Tuning a nanobody against a Sphingobacterium YCII-related protein

The starting design is a 119-residue nanobody that rests all three of its binding loops, CDR1, CDR2 and CDR3, on a YCII-related domain-containing protein from Sphingobacterium. Every structure and binding outcome here is computed, and none has been measured.

The target sequence: MGKVKNANLGKEIVEHGANNASVGESYDENLAKSLGADDYGMKNYFLVVLKTGENKTTDKEFINTGFRGHMDNMGKLVKDGKLVVAGPFGKNTDQFRGIFILQNLKDMEEAKAVVDTDPAVKAGLLGYSIYPWYGSAALPMYLPYSEKISKAKP

The starting nanobody: QVQLVESGGGLVQAGGTLKLSCAASGSIDDLDSMAWYRQAPGKQRELVASIYDYGYETYADSVKGRFTISKDNAENTLYLRMNSLKPEDTAVYYCKAFEIGVGSSTDYWGQGTQVTVSS

A model of the two together, with the target as the first chain:
């Protein structure tokens, strides 16, 4: 009678009671393993805050080349499975321009190397800071749907 | 909110030049970007050129080298200079402004100005 009732009652009833009613509400061990989820359904990412860079050039061709390369590099990083989220900030006084959320990188050194491949970063048009970030392991699952809901590319 | 009024459209012969203007008014302090779009009869509206607050400019492949986008921040006016015009450039041209984080809308559109390029 002891503590077995407390542990078994909660676990066993929940596990068997969720059969056909809500498939998405049941724990999916294979999906969790495929996404690299920990026991909380979470994993580690790197959050990049992109900032206005130190190169204050007004050369239009230089600026256009750098940011065209930036846009192309984001596409490559998504295709390579490294970039999960990218988006600009609205206007602000902290000179923050956007964020990346990166995945599938072993450490901070690799994360810095990835960001340093960005032509706008190389050109000094963008700077950055990188932080460890703890988020849902399901985050990348939106990627197959994101292009289906876009009429135009940015 | 933001109001956008296009002008400068008209009829021009192929090879000719036009300069479109888009006057922006209202709550226009620090729009994030502005753009020109166009819509030909029976076609979807398409991006022609855009300009971002930090100076980045983009152009559709069909207009690169012929069209130039620019903005006069003192007059809050967006321009599109169109050179070497082709009959395929015939469309209604729309001005768009974009602003992140204002709550109700991210896009503001003008009413359009007609450009017709004759052979």
């Amino acid at each position: 009678m002891g503590k077995v009732k407390n542990a078994n009652l909660g676990k066993e009833i929940v596990e068997h009671g969720a059969n056909n009613a809500s498939v998405g509400e049941s724990y999916d061990e294979n999906l969790a393993k495929s996404l690299g989820a920990d026991d909380y359904g979470m994993k580690n990412y790197f959050l990049v805050v992109l900032k206005t860079g130190e190169n204050k050039t007004t050369d239009k061709e230089f600026i256009n080349t750098g940011f065209r390369g930036h846009m192309d590099n984001m596409g490559k990083l998504v295709k390579d499975g490294k970039l999960v989220v990218a988006g600009p900030f609205g206007k602000n006084t902290d000179q923050f321009r956007g964020i990346f959320i990166l995945q599938n990188l072993k450490d901070m050194e690799e994360a810095k190397a990835v960001v340093d491949t960005d032509p706008a970063v190389k050109a000094g048009l963008l700077g950055y800071s990188i932080y460890p970030w703890y988020g849902s392991a399901a985050l990348p699952m939106y990627l197959p749907y994101s292009e289906k809901i876009s009429k135009a590319k940015p | 909110q933001v109001q956008l009024v296009e002008s400068g459209g008209g009829l021009v012969q192929a090879g000719g030049t036009l300069k479109l203007s888009c006057a922006a008014s209202g709550s226009i302090d620090d729009l994030d970007s502005m753009a020109w779009y166009r819509q030909a009869p029976g076609k979807q509206r398409e991006l022609v050129a855009s300009i971002y607050d930090y100076g980045y400019e983009t152009y559709a492949d069909s207009v690169k080298g012929r069209f130039t986008i620019s903005k006069d921040n003192a007059e809050n006016t967006l321009y599109l200079r169109m050179n070497s015009l082709k009959p395929e450039d015939t469309a209604v041209y729309y001005c768009k402004a974009f602003e992140i984080g204002v709550g109700s809308s991210t896009d503001y559109w003008g009413q359009g100005t007609q450009v017709t390029v004759s052979s």

Residues are numbered sequentially along each chain, not by an antibody scheme. The nanobody's CDR2 lies along a target helix, with Tyr54 against Phe67 and Tyr56 against Asn64, Phe67 and Arg68. Its Glu57 forms a salt bridge with the target's Lys60 and a backbone hydrogen bond to Asn64. Nearby, the target's Lys91 pairs with Asp53 of CDR2 and hydrogen-bonds through its backbone to Asp32 of CDR1, while Ile100 of CDR3 sits on the target's Pro88 and Gly90.

Each candidate carries edits to the nanobody and is compared with the parent, the best design so far.

The first candidate changes tyrosine 56 to methionine and glutamate 57 to arginine. Here the edits lower predicted binding, and the parent stays. No reliable pose emerges, so explanations are inferences from the parent. Methionine gives up the flat ring that lay against the target's Phe67 and Arg68, and arginine puts a positive charge beside Lys60, where a negative one made a salt bridge.

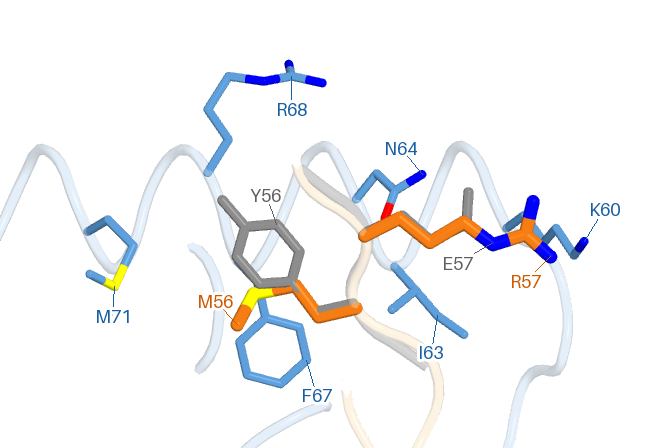
Tyrosine 56 to methionine and glutamate 57 to arginine, laid onto the parent's pose near Lys60, Phe67 and Arg68, with old side chains gray, new ones orange and target residues blue. The close-ups each come from a single predicted structure, whose polar contacts are dashed; some don't hold up in repeat predictions, and the text doesn't count them.

Changing glutamate 57 to tryptophan and serine 105 to glycine presumably makes a better binder, and this candidate becomes the parent. Trp57 gives up the salt bridge but spreads across the target's Lys60, Glu61 and Asn64, keeping the backbone hydrogen bond. A broad ring suits the carbon stretches of these polar side chains. Position 105, in CDR3, has no lasting contact before or after. Elsewhere, the nanobody's Phe98 gains contact with Pro154, the target's last residue, while Asp32 loses its hydrogen bond and Tyr56 leaves Asn64.

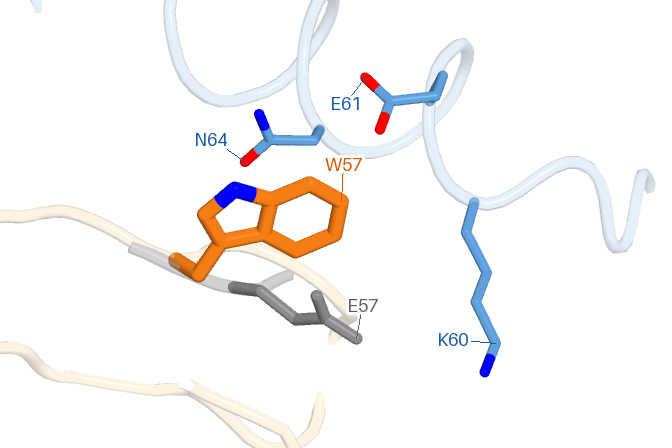
Glutamate 57 to tryptophan, with the target's Lys60, Glu61 and Asn64.

When tryptophan 57 goes back to glutamate and isoleucine 100 becomes phenylalanine, binding should weaken, so the parent stands. The salt bridge to Lys60 returns, Tyr56 regains Asn64, and Phe100 reaches the target's Phe89 as well as Pro88 and Gly90. These gains may not repay the loss of tryptophan's broad surface, though the phenylalanine could carry its own cost.

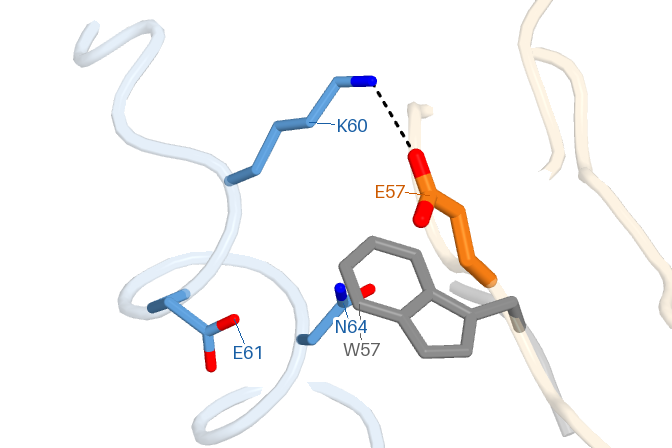
Tryptophan 57 to glutamate, with the target's Lys60, Glu61 and Asn64.

Next, tyrosine 52 becomes isoleucine and tyrosine 54 becomes valine. Here predicted binding drops sharply, and the edits are discarded. In the parent, Tyr52 of CDR2 hydrogen-bonds to the backbone of the target's Pro154, and Tyr54 leans on Phe67. The candidate has no dependable pose, plausibly because isoleucine has no hydroxyl to offer and valine has much less reach than a ring.

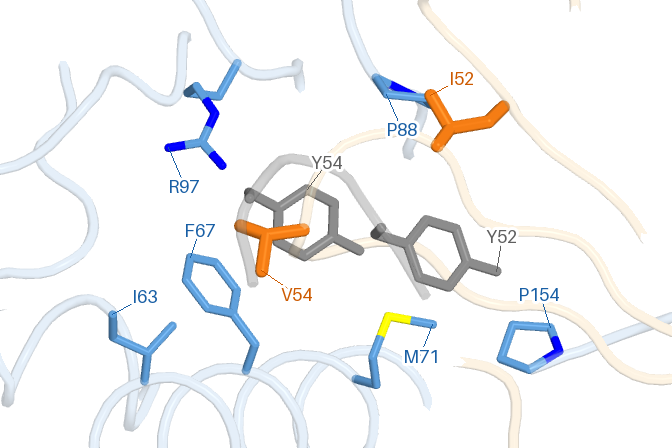
Tyrosine 54 to valine and tyrosine 52 to isoleucine, with target residues including Phe67, Met71 and Pro154.

Changing tyrosine 54 to aspartate and tyrosine 56 to isoleucine presumably leaves the binder far inferior to the parent. Both rings touch the target's Phe67 in the parent, where Tyr56 also meets Arg68 and Met71. Replacing them with a charge and a short branched chain probably strips the cover from this largely greasy patch, and no convincing complex forms.

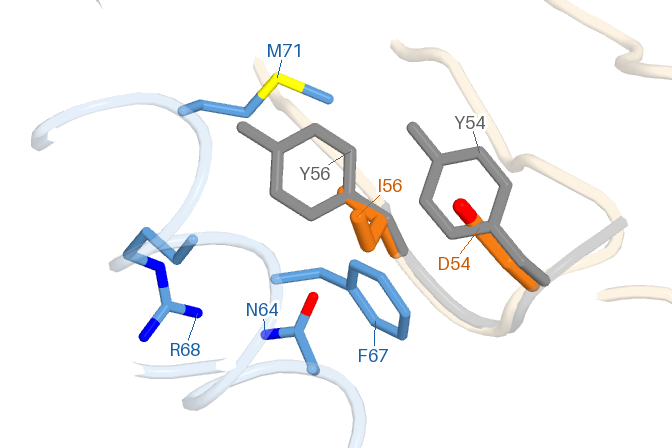
Tyrosine 56 to isoleucine and tyrosine 54 to aspartate, laid onto the parent's pose near Phe67, Arg68 and Met71.

When tyrosine 54 to aspartate is paired with isoleucine 100 to phenylalanine, binding should weaken greatly. The pose is again uncertain. Phe100 was compatible with a defined pose earlier, so suspicion falls mainly on the aspartate, whose charge would be costly to bury against the target's Phe67. The backgrounds differ, however, so this is not a clean test.

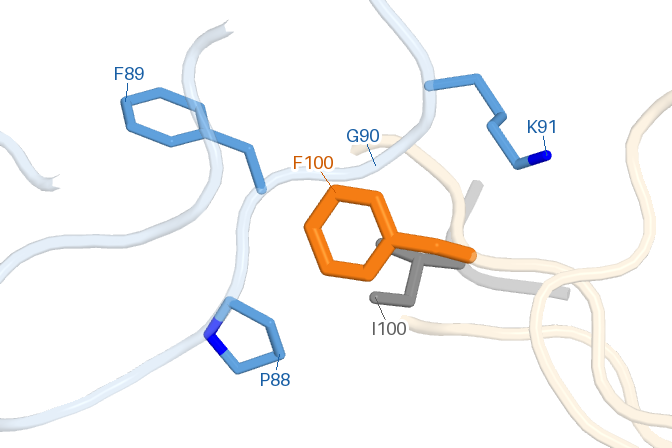
Isoleucine 100 to phenylalanine, laid onto the parent's pose near Pro88, Phe89, Gly90 and Lys91.

The following candidate turns glycine 55 to aspartate and isoleucine 100 to valine. Here binding is predicted to fall a long way, with no trustworthy pose. Gly55 of CDR2 only grazes the target's Ile63 and Asn64, but a side chain there could crowd the helix or strain the loop's turn. Valine also offers Pro88 and Gly90 one carbon less than isoleucine does.

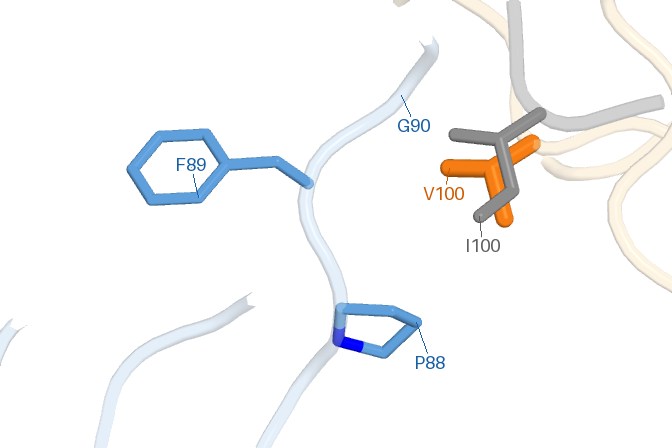
Isoleucine 100 to valine, with the target's Pro88, Phe89 and Gly90.

Changing aspartate 53 to asparagine and glycine 55 to alanine presumably makes a much poorer binder. Asparagine keeps aspartate's shape but lacks the charge that paired with the target's Lys91. Alanine adds only a methyl group, yet glycine can adopt backbone angles that other residues resist. Either edit might explain why this candidate finds no settled position.

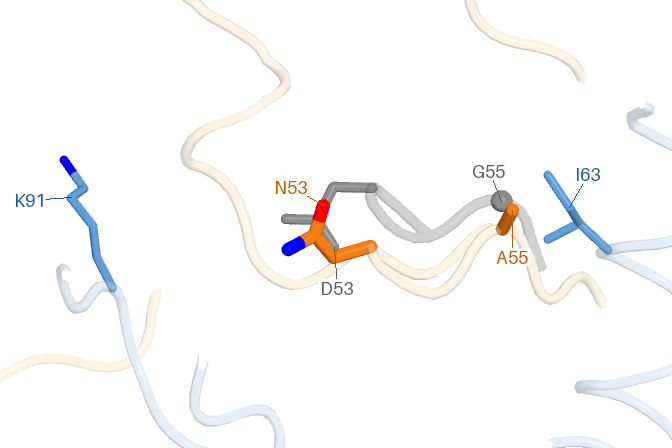
Glycine 55 to alanine and aspartate 53 to asparagine, with the target's Ile63 and Lys91.

When aspartate 32 becomes proline and tyrosine 56 becomes tryptophan, binding should be much weaker. The complex cannot be placed with confidence. The parent's Asp32 only brushes the target's Phe89, Gly90 and Lys91, so little contact is at stake, but proline may distort CDR1. Tryptophan stays aromatic, though it may fit poorly where tyrosine meets Phe67, Arg68 and Met71.

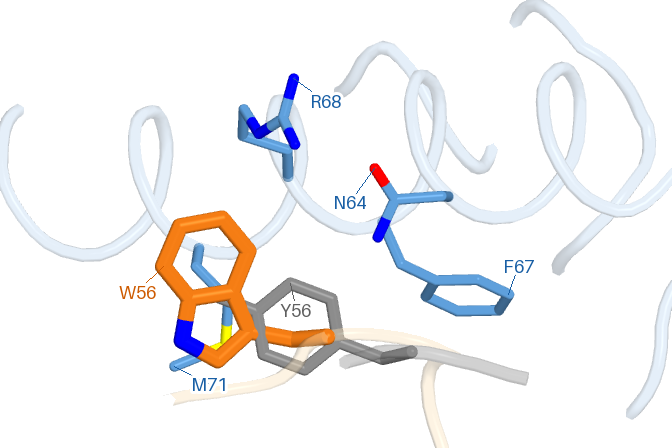
Tyrosine 56 to tryptophan, with the target's Asn64, Phe67, Arg68 and Met71.

Another candidate takes aspartate 29 to asparagine and isoleucine 100 to threonine. Here modelled binding falls steeply, and no clear pose remains. Asp29 of CDR1 has only a glancing contact with the target's Lys91, although its charge may help attract it. Threonine puts a smaller, partly polar side chain where isoleucine covered the nonpolar face of Pro88 and Gly90.

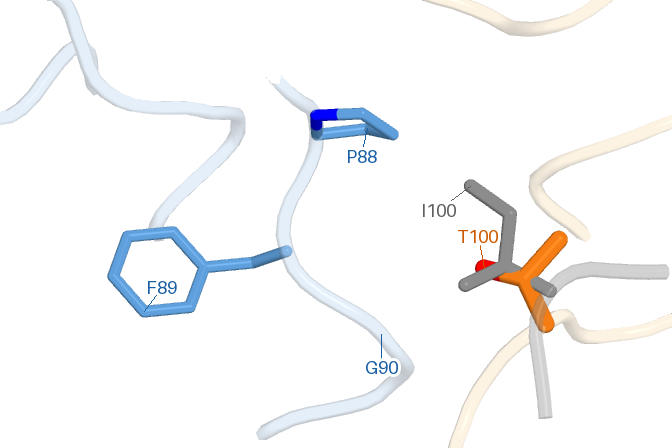
Isoleucine 100 to threonine, with the target's Pro88, Phe89 and Gly90.

Changing leucine 31 to phenylalanine and tyrosine 54 to phenylalanine presumably makes a far better binder, and both edits pass into the new parent. Phe54 keeps the contact with the target's Phe67 and adds Met71. Unlike valine or aspartate, it preserves the ring, and shedding the hydroxyl may suit these nonpolar neighbours. Phe31 in CDR1 only skims Lys91, as leucine did. The visible change is at position 54, but it is modest for so large a gain, and the edits share the credit.

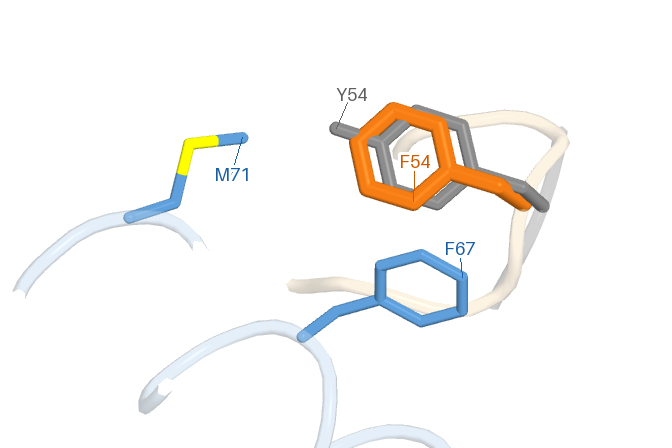
Tyrosine 54 to phenylalanine, with the target's Phe67 and Met71.

When tyrosine 56 becomes leucine and isoleucine 100 becomes serine, binding should fall well below the new parent's. There is no reliable pose. Leucine is greasy but lacks a flat face for the target's Phe67, Arg68 and Met71, and little serine would probably leave Pro88 and Gly90 exposed.

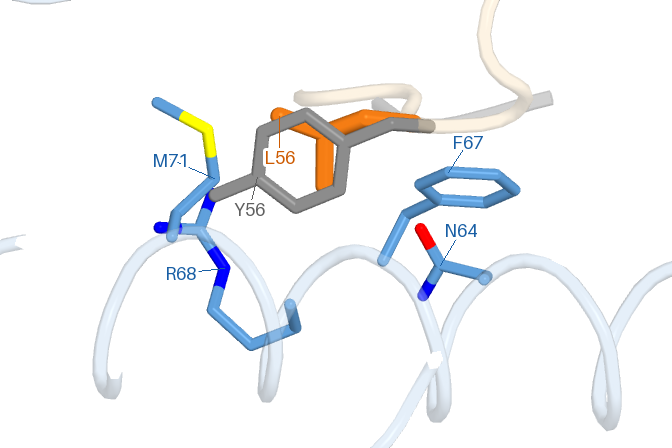
Tyrosine 56 to leucine, with the target's Asn64, Phe67, Arg68 and Met71.

Now tyrosine 56 becomes arginine and tryptophan 57 becomes valine. Here predicted binding is much lower, and the placement is unresolved. Arginine would bring a like charge up to the target's Arg68. Valine could in principle keep the backbone hydrogen bonding, which in this parent reaches Asn64 and Arg68, but is unlikely to span Lys60, Glu61 and Asn64 as tryptophan does.

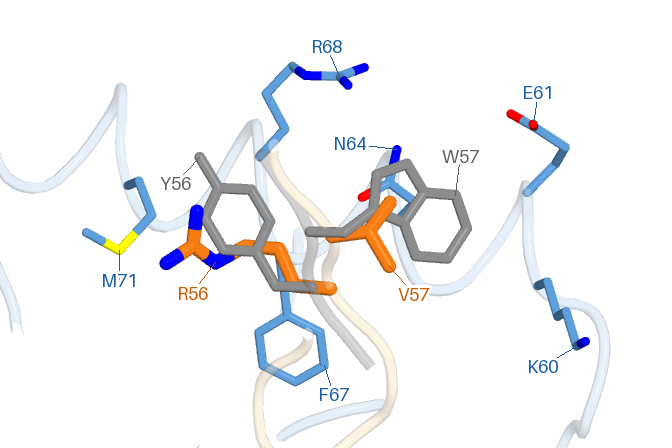
Tyrosine 56 to arginine and tryptophan 57 to valine, with target residues including Lys60, Asn64, Phe67 and Arg68.

Changing aspartate 53 and phenylalanine 54 both to glycine presumably gives a binder far inferior to the parent. Gone are the side chains that formed the salt bridge to the target's Lys91 and covered Phe67 and Met71. The resulting run of three glycines probably loosens CDR2 too, consistent with the lack of a firm pose.

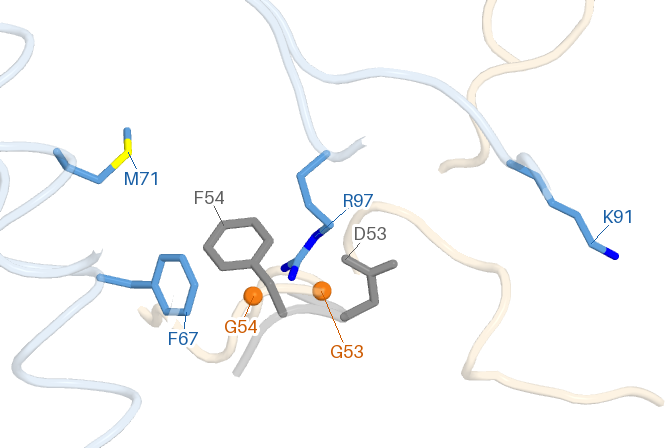
Phenylalanine 54 to glycine and aspartate 53 to glycine, with the target's Phe67, Met71, Lys91 and Arg97.

When tyrosine 52 becomes arginine and tyrosine 56 becomes phenylalanine, binding should weaken greatly. No credible pose is found. Long, charged arginine may not reproduce Tyr52's hydrogen bond to the target's Pro154. Phe56 keeps its ring and loses only the hydroxyl, which could matter beside Arg68, but the arginine alone might account for the result.

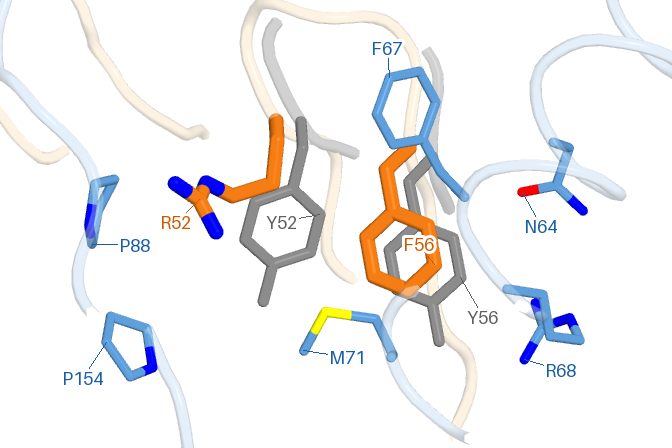
Tyrosine 56 to phenylalanine and tyrosine 52 to arginine, with target residues including Phe67, Arg68 and Pro154.

The next candidate changes aspartate 32 to tyrosine and threonine 58 to isoleucine. Here predicted binding rises, and both edits are kept. Where aspartate hardly met the target, Tyr32 rests against Pro88 and Pro154, and aromatic rings often stack well on proline. Position 58 in CDR2 has no steady contact either way, so any contribution from it is unexplained. The target's Lys91 also switches salt-bridge partners, from the nanobody's Asp53 to its Asp30.

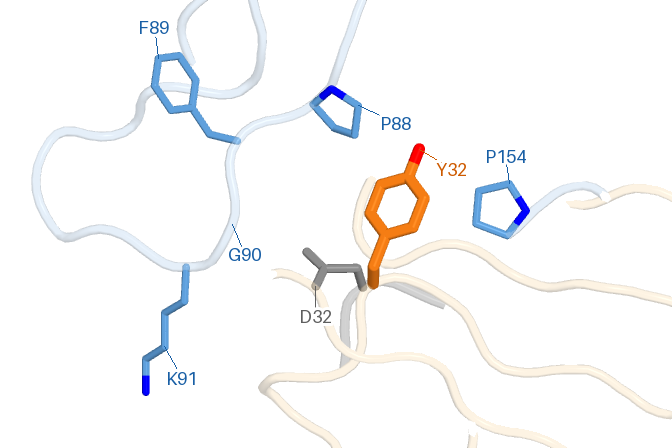
Aspartate 32 to tyrosine, with the target's Pro88, Phe89, Gly90, Lys91 and Pro154.

That candidate is the best overall, predicted to bind far better than the start, though its modelled interface is only moderately confident. It carries Phe31, Tyr32, Phe54, Trp57, Ile58 and Gly105.

The final nanobody: QVQLVESGGGLVQAGGTLKLSCAASGSIDDFYSMAWYRQAPGKQRELVASIYDFGYWIYADSVKGRFTISKDNAENTLYLRMNSLKPEDTAVYYCKAFEIGVGSGTDYWGQGTQVTVSS

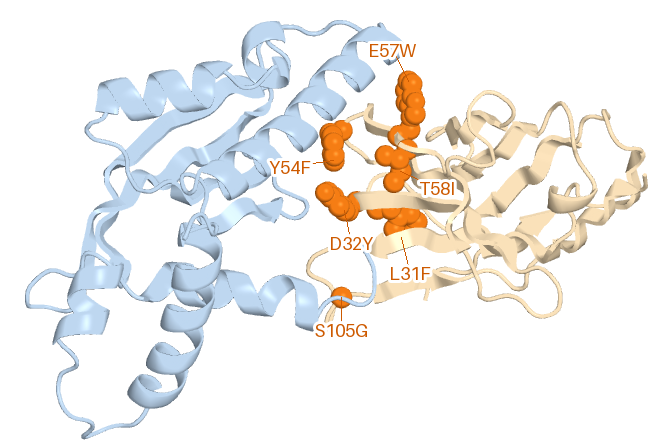
The final complex, with the target pale blue, the nanobody pale orange and side chains that differ from the start as orange spheres.

For this target, the predictions favor aromatic side chains along the helix: phenylalanine at nanobody position 54 against Phe67, tyrosine at 56 against Phe67, Arg68 and Met71, and tryptophan at 57 across Lys60, Glu61 and Asn64. Around the target's prolines, they favor Tyr32 on Pro88 and Pro154, Phe98 on Pro154, Ile100 on Pro88 and Gly90, and Tyr52 hydrogen-bonded to the Pro154 backbone. An acidic partner for Lys91, Asp30 in the final design, completes the interface.

The predictions weigh against trading the CDR2 rings for small or charged side chains, adding a side chain at Gly55, or shrinking Ile100. Even other aromatics at position 56 appear only in candidates that fare worse. Because every edit came with a partner, these preferences are firmer as a pattern than as verdicts on single residues.